# Tuning a nanobody against an Acinetobacter DUF551 domain-containing protein

Target sequence: MDIQRIKELALANGFKLKEQVSGNMDLNAYVYDFANAIEREVKAQAVPEWISVEDNLPEFDVPVLATNMKFKEGKFWWVFERCDSDDGWVWSRFGSCLNEAYCDDYEITHWMPLPNAPQEPAND

Starting nanobody, numbered sequentially along the chain: QVQLQESGGGLVQPGGSLRLSCAASGRIFNIIPMSWFRQAPGKEREFVAVASWRGGHTFYADSVQGRFTVSRDDAKNTVYLQMNSLKPEDTAVYYCAIAQRDEGGKRENYWGQGTQVTVSA

Co-folded model of the target and the binder:
């Protein structure tokens, strides 16, 4: 989380800018130190988990990481989507549902949400 | 309902570049995937690339990974395909495809007419 965002959140939650030794108005340094410590703690505790299709299914059209733990050639992971079909729905490789020739019905046992794609830095 | 207009195809030498565009117009609600497919003579239509509507995700066929870049401009309902380091085996008709869901939640798929890309000396 960058310094500007920390400042925005702190001000929204009752913190005040104070005159610093530099003469600039800013949050006290310990506010930034605390925010960074909290962020590190939260990130260290986050662990993505596979979701069984028996427990929950993703929304249609959403790309998810999915796998079949039972393939005899070993485990695989790929990006899939749930696609509507005449008889309900199928798992298909993401994007392939647009072309009926690629709408294969895969046996998927587990899935998880994709993280957001890496974002290129804004031009400074 | 929804019309797709591809542009940007043409004849190019091996190693060259082309940028394809596909603009969607008509009755547009929320376009979900925006994709490119291609079909070479005597072959089945194959997936090339897709840009997801959320999360910034893009995916590519193995044959084009690292050479092609798909992007979308949702304000213009337009998808682009930047094709670099083109090879003769990239010669094909390139099709734009999109999907959206109507007010009743039904997924509707739309295809463009295609634009020819020819890579030859």
């Amino acid at each position: 989380m960058d310094i500007q965002r920390i400042k925005e959140l702190a001000l929204a939650n009752g913190f005040k800018l104070k005159e610093q030794v530099s003469g600039n108005m800013d949050l006290n340094a310990y506010v930034y130190d605390f925010a960074n410590a909290i962020e590190r703690e939260v990130k260290a505790q986050a662990v993505p988990e596979w979701i069984s299709v028996e427990d929950n299914l993703p929304e249609f059209d959403v790309p998810v990481l999915a796998t079949n733990m039972k393939f005899k050639e070993g485990k695989f992971w790929w990006v899939f989507e749930r696609c509507d079909s005449d008889d309900g729905w199928v798992w298909s490789r993401f994007g392939s549902c647009l072309n009926e020739a690629y709408c294969d019905d895969y046996e998927i046992t587990h899935w998880m949400p994709l993280p957001n794609a890496p974002q290129e830095p804004a031009n400074d | 309902q929804v019309q797709l207009q591809e542009s940007g195809g043409g004849l190019v030498q091996p190693g060259g570049s082309l940028r394809l565009s596909c603009a969607a117009s008509g009755r547009i609600f929320n376009i979900i995937p925006m994709s490119w497919f291609r079909q070479a003579p005597g072959k089945e239509r194959e997936f090339v690339a897709v840009a997801s509507w959320r999360g910034g995700h893009t995916f590519y066929a193995d044959s084009v990974q690292g050479r092609f870049t798909v992007s979308r401009d949702d304000a213009k309902n337009t998808v682009y395909l930047q094709m670099n380091s083109l090879k003769p085996e990239d010669t094909a008709v390139y099709y734009c495809a999109i999907a959206q869901r109507d007010e009743g939640g039904k997924r509707e798929n739309y295809w463009g007419q295609g634009t020819q890309v020819t890579v030859s000396a």

Every structure and binding outcome here is a computed prediction, and none comes from an assay.

## The CDR1 and CDR2 loops

What happens on changing binder serine 35 to arginine and serine 52 to aspartate? Ser35 grazes target Gly95 and Leu98, while Ser52 rests against target Phe94.

Prediction: Binding is about unchanged, so the starting design remains the incumbent, the best so far. The mutant cannot be placed reliably on the target, so contacts offer no explanation.

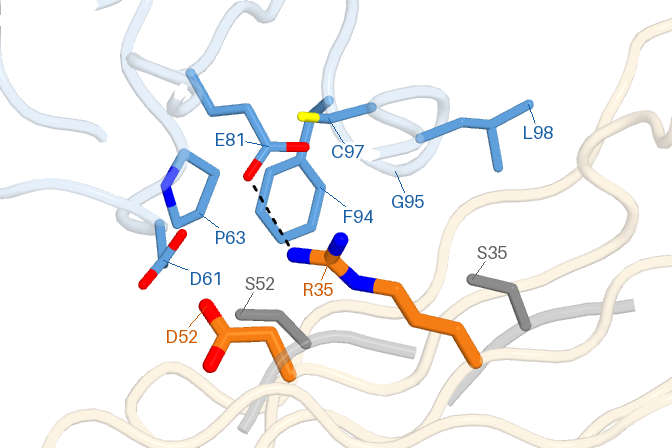
Serine 35 to arginine and serine 52 to aspartate near target Phe94, Gly95 and Leu98, with old side chains gray, new ones orange and target residues blue. Here and below, any dashes link polar atoms that lie close in one sampled model; some don't hold up in repeat predictions, and the text doesn't count them.

What about binder isoleucine 32 to valine with serine 52 to proline? The original residues touch target Asp61 and Phe94, respectively.

Prediction: This mutant is expected to be a weaker binder. Its placement is uncertain, but valine may lose contact, or proline may distort CDR2.

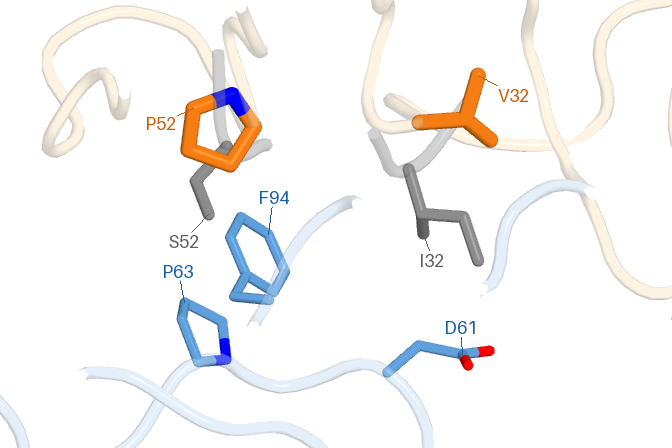
Isoleucine 32 to valine and serine 52 to proline near target Asp61, Pro63 and Phe94.

Binder Ile32 meets target Asp61, and neighboring Pro33 meets target Leu98. How does isoleucine 32 to leucine with proline 33 to phenylalanine fare?

Prediction: It is predicted to bind far more tightly and becomes the incumbent. Leu32 keeps the Asp61 contact, while Phe33 spreads across target Phe94, Gly95 and Leu98. Binder Arg107 and Asn109 gain hydrogen bonds to the target backbone, though binder Gly55 loses its own. The ring plausibly covers a hydrophobic patch, but neither mutation is tested alone.

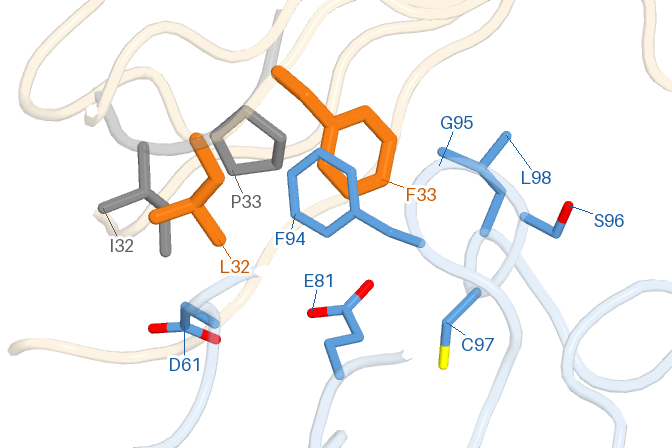
Isoleucine 32 to leucine and proline 33 to phenylalanine near target Asp61, Phe94 and Leu98.

## CDR2 and the CDR3 arginines

Binder Gly55 skims target Ala117. Binder Arg107 forms salt bridges with target Asp61 and Glu81, touches Cys83 and hydrogen-bonds to the Cys97 backbone. What follows from glycine 55 to tyrosine with arginine 107 to asparagine?

Prediction: Much weaker binding is expected, with no dependable pose. Short, neutral asparagine probably cannot replace the salt bridges, and tyrosine's bulk may contribute.

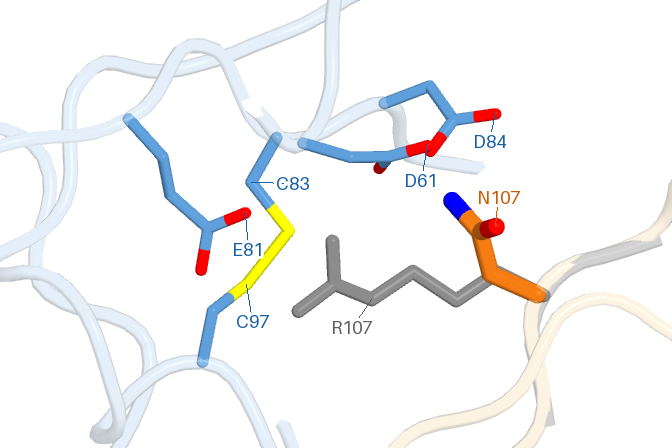
Arginine 107 to asparagine, overlaid on the incumbent's pose near target Asp61, Glu81 and Cys97.

Binder Ser52 touches target Phe94, and binder Arg101 pairs with target Asp61 and Asp84. What do serine 52 to tryptophan and arginine 101 to tyrosine do?

Prediction: The mutant is predicted to bind far more weakly. Its contacts are unresolved, but crowding at 52 and lost charge at 101 are both plausible causes.

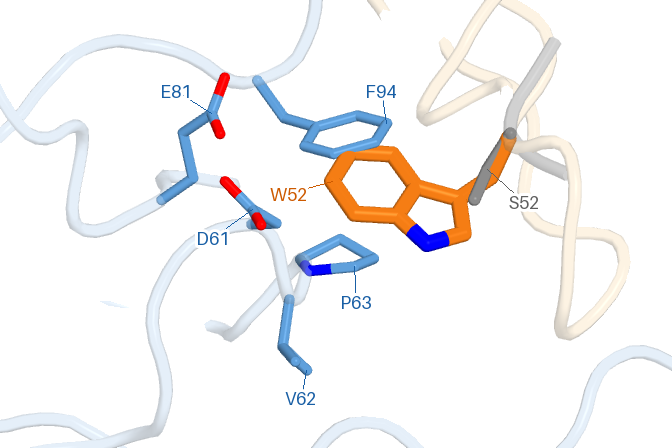
Serine 52 to tryptophan, overlaid on the incumbent's pose near target Pro63 and Phe94.

How about binder serine 52 to histidine with phenylalanine 59 to tyrosine? Both original residues touch target Phe94, and Phe59 also meets target Pro63, Val79 and Leu114.

Prediction: A much weaker binder is expected, and its position is unclear. This nonpolar patch may accommodate histidine's bulk or tyrosine's hydroxyl poorly.

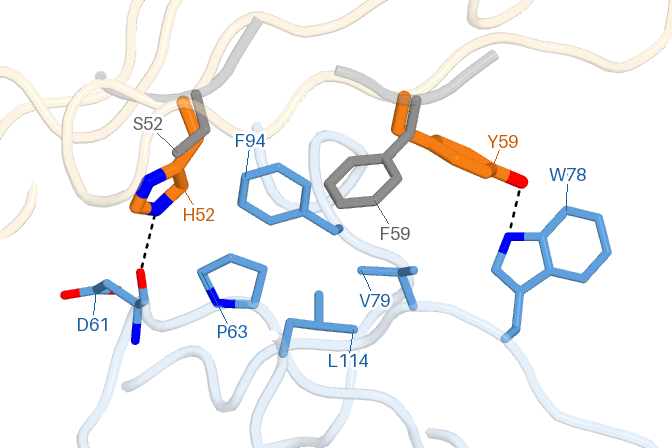
Serine 52 to histidine and phenylalanine 59 to tyrosine near target Pro63, Val79, Phe94 and Leu114.

Together, binder Arg101 and Arg107 engage target Asp61, Glu81 and Asp84. What comes of arginine 101 to leucine with arginine 107 to tyrosine?

Prediction: Computed binding weakens sharply, and no reliable pose emerges. Both replacements are neutral, probably leaving the acidic patch without partners.

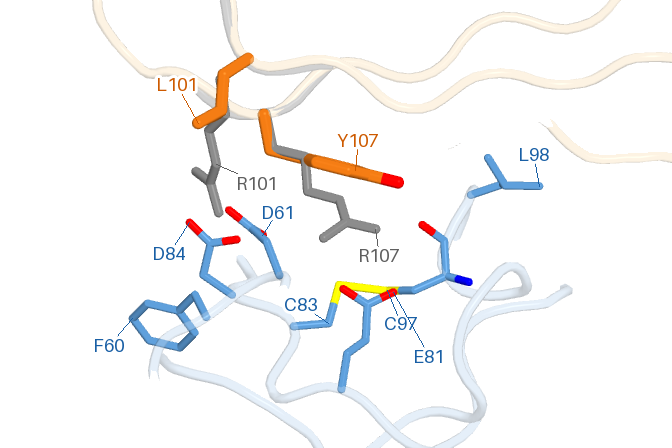
Arginine 101 to leucine and arginine 107 to tyrosine, overlaid on the incumbent's pose near target Asp61, Glu81 and Asp84.

## Around the target's Phe94 and Pro63 loops

Binder Asn109 touches target Leu98 and hydrogen-bonds to its backbone. What does asparagine 109 to serine do?

Prediction: The mutant is predicted to bind more tightly and is carried forward. Ser109 touches target Leu98 and Asn99, now bonding to the Asn99 backbone. A shorter polar side chain may fit this loop more comfortably.

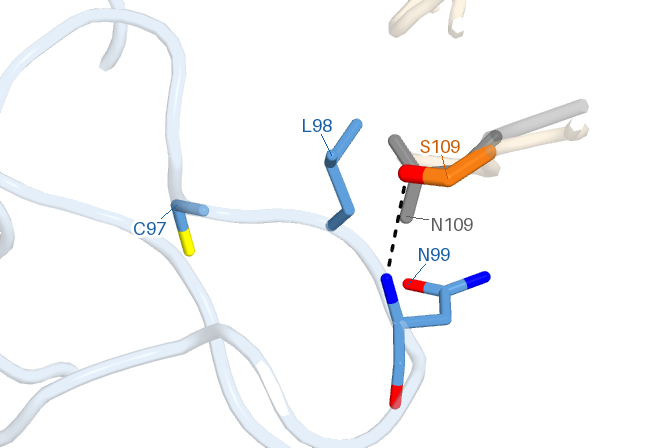
Asparagine 109 to serine beside target Cys97, Leu98 and Asn99.

Binder Val50, in CDR2, lies against target Phe94 and Gly95. How does valine 50 to proline fare?

Prediction: It is expected to be a far weaker binder. No trustworthy pose results; proline lacks a backbone amide hydrogen and may disrupt the strand supporting CDR2.

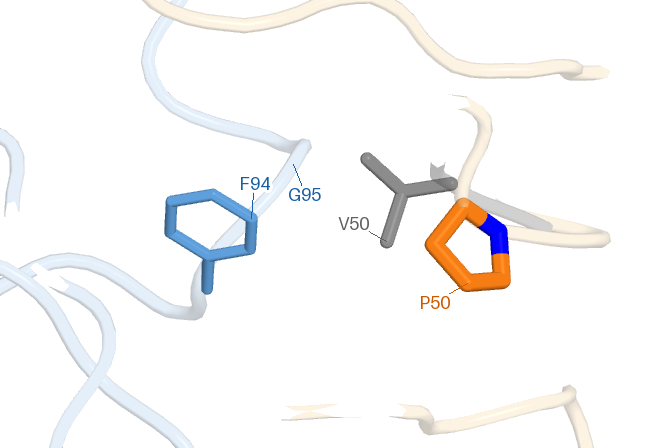
Valine 50 to proline, overlaid on the incumbent's pose beside target Phe94 and Gly95.

What follows from binder leucine 32 to isoleucine with glycine 55 to serine? Leu32 contacts target Asp61, while Gly55 scarcely reaches target Ala117.

Prediction: Tighter binding is predicted, making this the incumbent. Ile32 still meets Asp61, and Ser55 reaches target Pro63. Binder Lys106 gains a salt bridge to target Asp86, and binder Ser109 a hydrogen bond to the target's Leu98 backbone. These additions may explain the gain, though the mutations' shares are unknown.

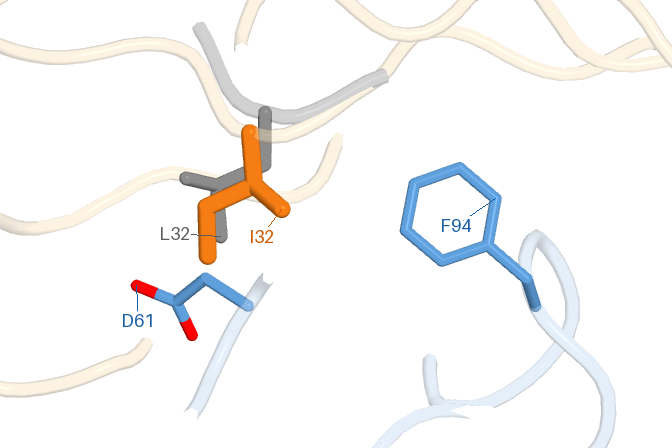
Leucine 32 to isoleucine near target Asp61 and Phe94.

Binder Ser55 sits against target Pro63, and CDR3's Ala99 brushes target Cys97 and Leu98. What about serine 55 to isoleucine with alanine 99 to valine?

Prediction: This mutant is predicted to bind more weakly. Ile55 keeps the Pro63 contact and Val99 presses against Leu98, but binder Phe33 loses its hold on Leu98. Valine may compete with the ring, or isoleucine may suit position 55 poorly.

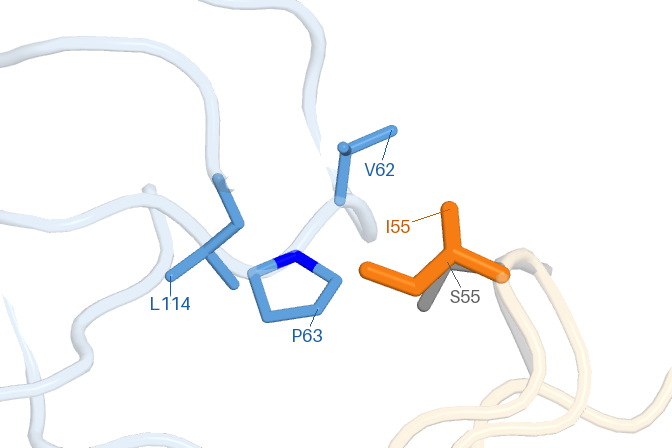
Serine 55 to isoleucine near target Val62, Pro63 and Leu114.

Binder Phe33 covers target Phe94, Gly95 and Leu98. What is the effect of phenylalanine 33 to tyrosine?

Prediction: Expected binding is much the same, and Phe33 stays. Tyr33 keeps those contacts and adds hydrogen bonds to target Glu81 and the Cys97 backbone. These may merely repay the cost of stripping water from the hydroxyl.

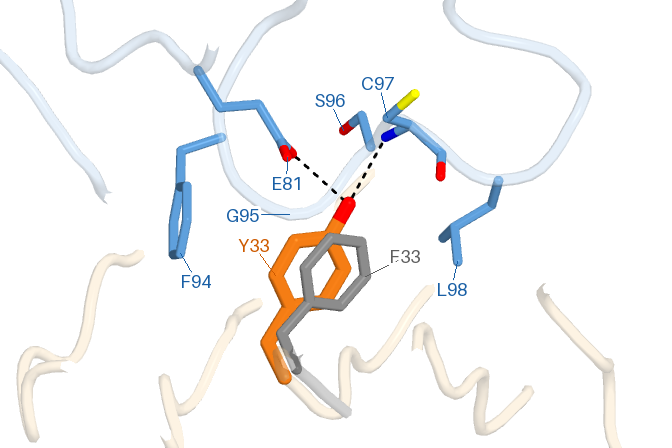
Phenylalanine 33 to tyrosine near target Glu81, Phe94, Cys97 and Leu98.

Binder Ile98, in CDR3, lightly touches target Leu98. How does isoleucine 98 to valine compare?

Prediction: Modelled binding holds level, so the incumbent stands. Valine's contact is equally faint, suggesting that the removed methyl group matters little.

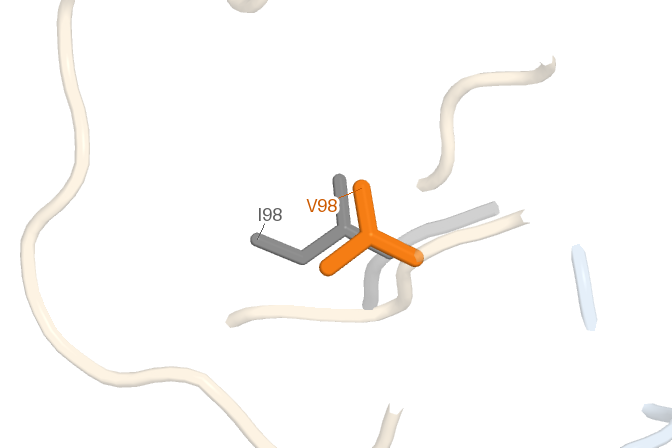
Isoleucine 98 to valine, with no target residue near enough to draw.

## The CDR2 surface and the acidic patch

Binder Ser52 adjoins target Phe94, while binder Arg101 bridges to target Asp61 and Asp84. What results from serine 52 to glutamate with arginine 101 to aspartate?

Prediction: Far weaker binding is expected, without a credible pose. Aspartate may repel the target's acids, and glutamate may sit poorly beside Phe94.

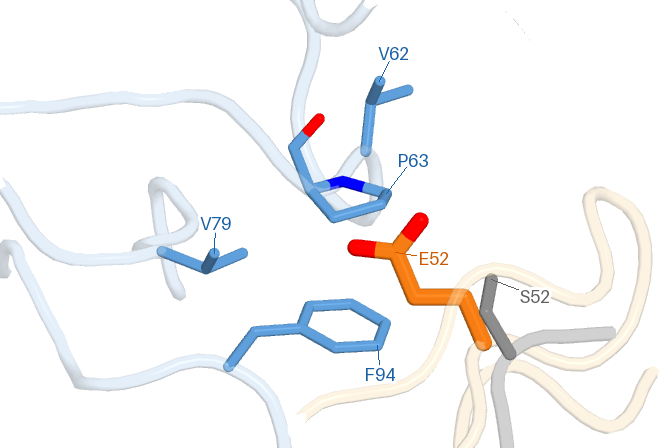
Serine 52 to glutamate, overlaid on the incumbent's pose near target Pro63, Val79 and Phe94.

What does binder serine 55 to threonine do, where serine touches target Pro63?

Prediction: The mutant is predicted to bind about as tightly, and Ser55 is retained. Thr55 touches target Val62 as well as Pro63, apparently adding little.

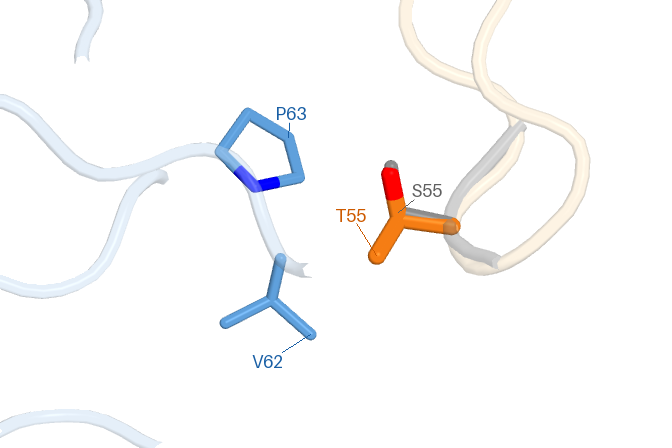
Serine 55 to threonine beside target Val62 and Pro63.

Binder Val50 contacts target Phe94 and Gly95. What about valine 50 to phenylalanine?

Prediction: A weaker binder is expected. Phe50 keeps those contacts and reaches target Val79, but binder Phe59 trades target Pro63, Phe94 and Leu114 for Trp78. The new ring seems to displace a well-seated neighbor.

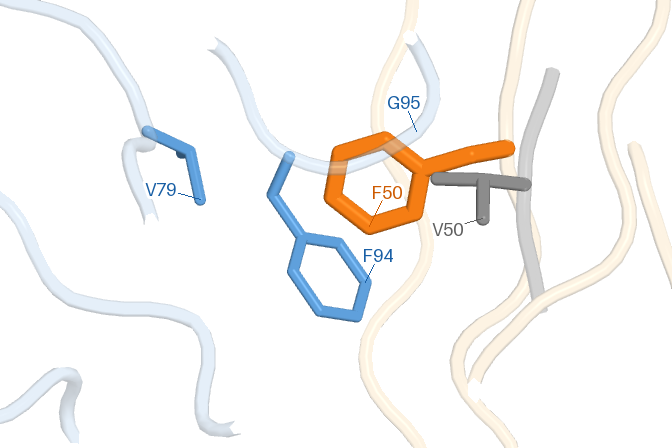
Valine 50 to phenylalanine near target Val79, Phe94 and Gly95.

Binder Arg107 pairs with target Asp61 and Glu81 and also contacts Cys83 and Cys97. What happens with arginine 107 to leucine alone?

Prediction: It is predicted to bind far more weakly and cannot be positioned with confidence. This single mutation isolates Arg107, whose charge and reach are the likely requirements.

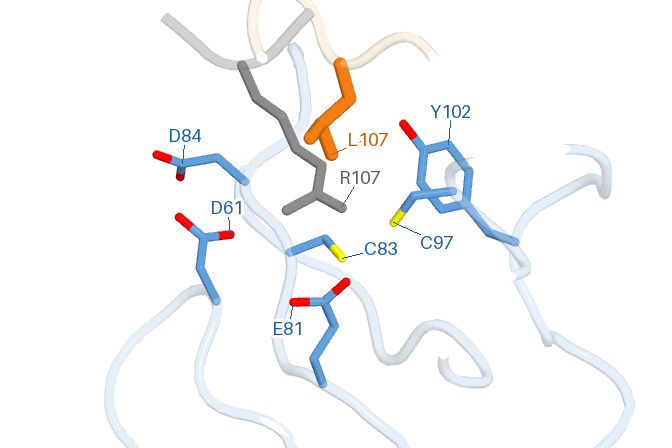
Arginine 107 to leucine near target Asp61, Glu81, Cys83 and Cys97.

## The whole interface

The best design overall: QVQLQESGGGLVQPGGSLRLSCAASGRIFNIIFMSWFRQAPGKEREFVAVASWRSGHTFYADSVQGRFTVSRDDAKNTVYLQMNSLKPEDTAVYYCAIAQRDEGGKRESYWGQGTQVTVSA

It carries proline 33 to phenylalanine, glycine 55 to serine and asparagine 109 to serine, with Ile32 restored. It is predicted to bind far more tightly than the starting nanobody, with moderate confidence in the modelled interface.

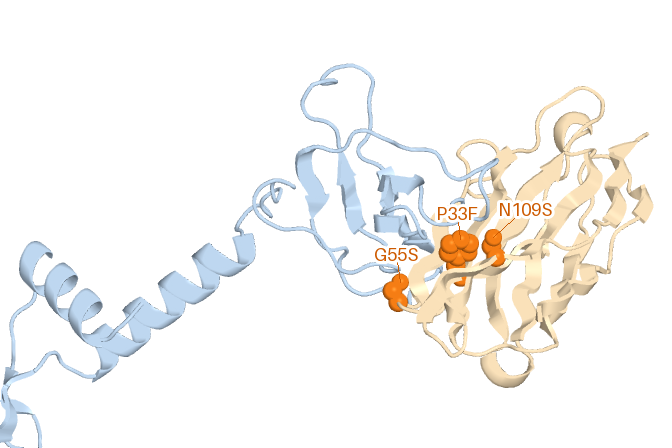
The final complex, with the target pale blue, the binder pale orange and side chains that differ from the start as orange spheres.

The predictions favor positive charge facing target Asp61, Glu81, Asp84 and Asp86. Binder Arg107 has the clearest support, while Arg101 is changed only in pairs and Lys106 is untested. Over target Phe94, Gly95 and Leu98, the favored designs place an aromatic ring at binder position 33, with compact Val50 leaving room for binder Phe59 on the adjoining hydrophobic patch. They also have small polar residues: serine at 109, and serine or threonine at 55.

The predictions argue against neutralizing or reversing the arginines' charge, and against proline or phenylalanine at 50. Keeping binder Ser52 is prudent, although it is never changed alone. Extra contacts do not by themselves mean tighter predicted binding, especially when a neighbor loses its own.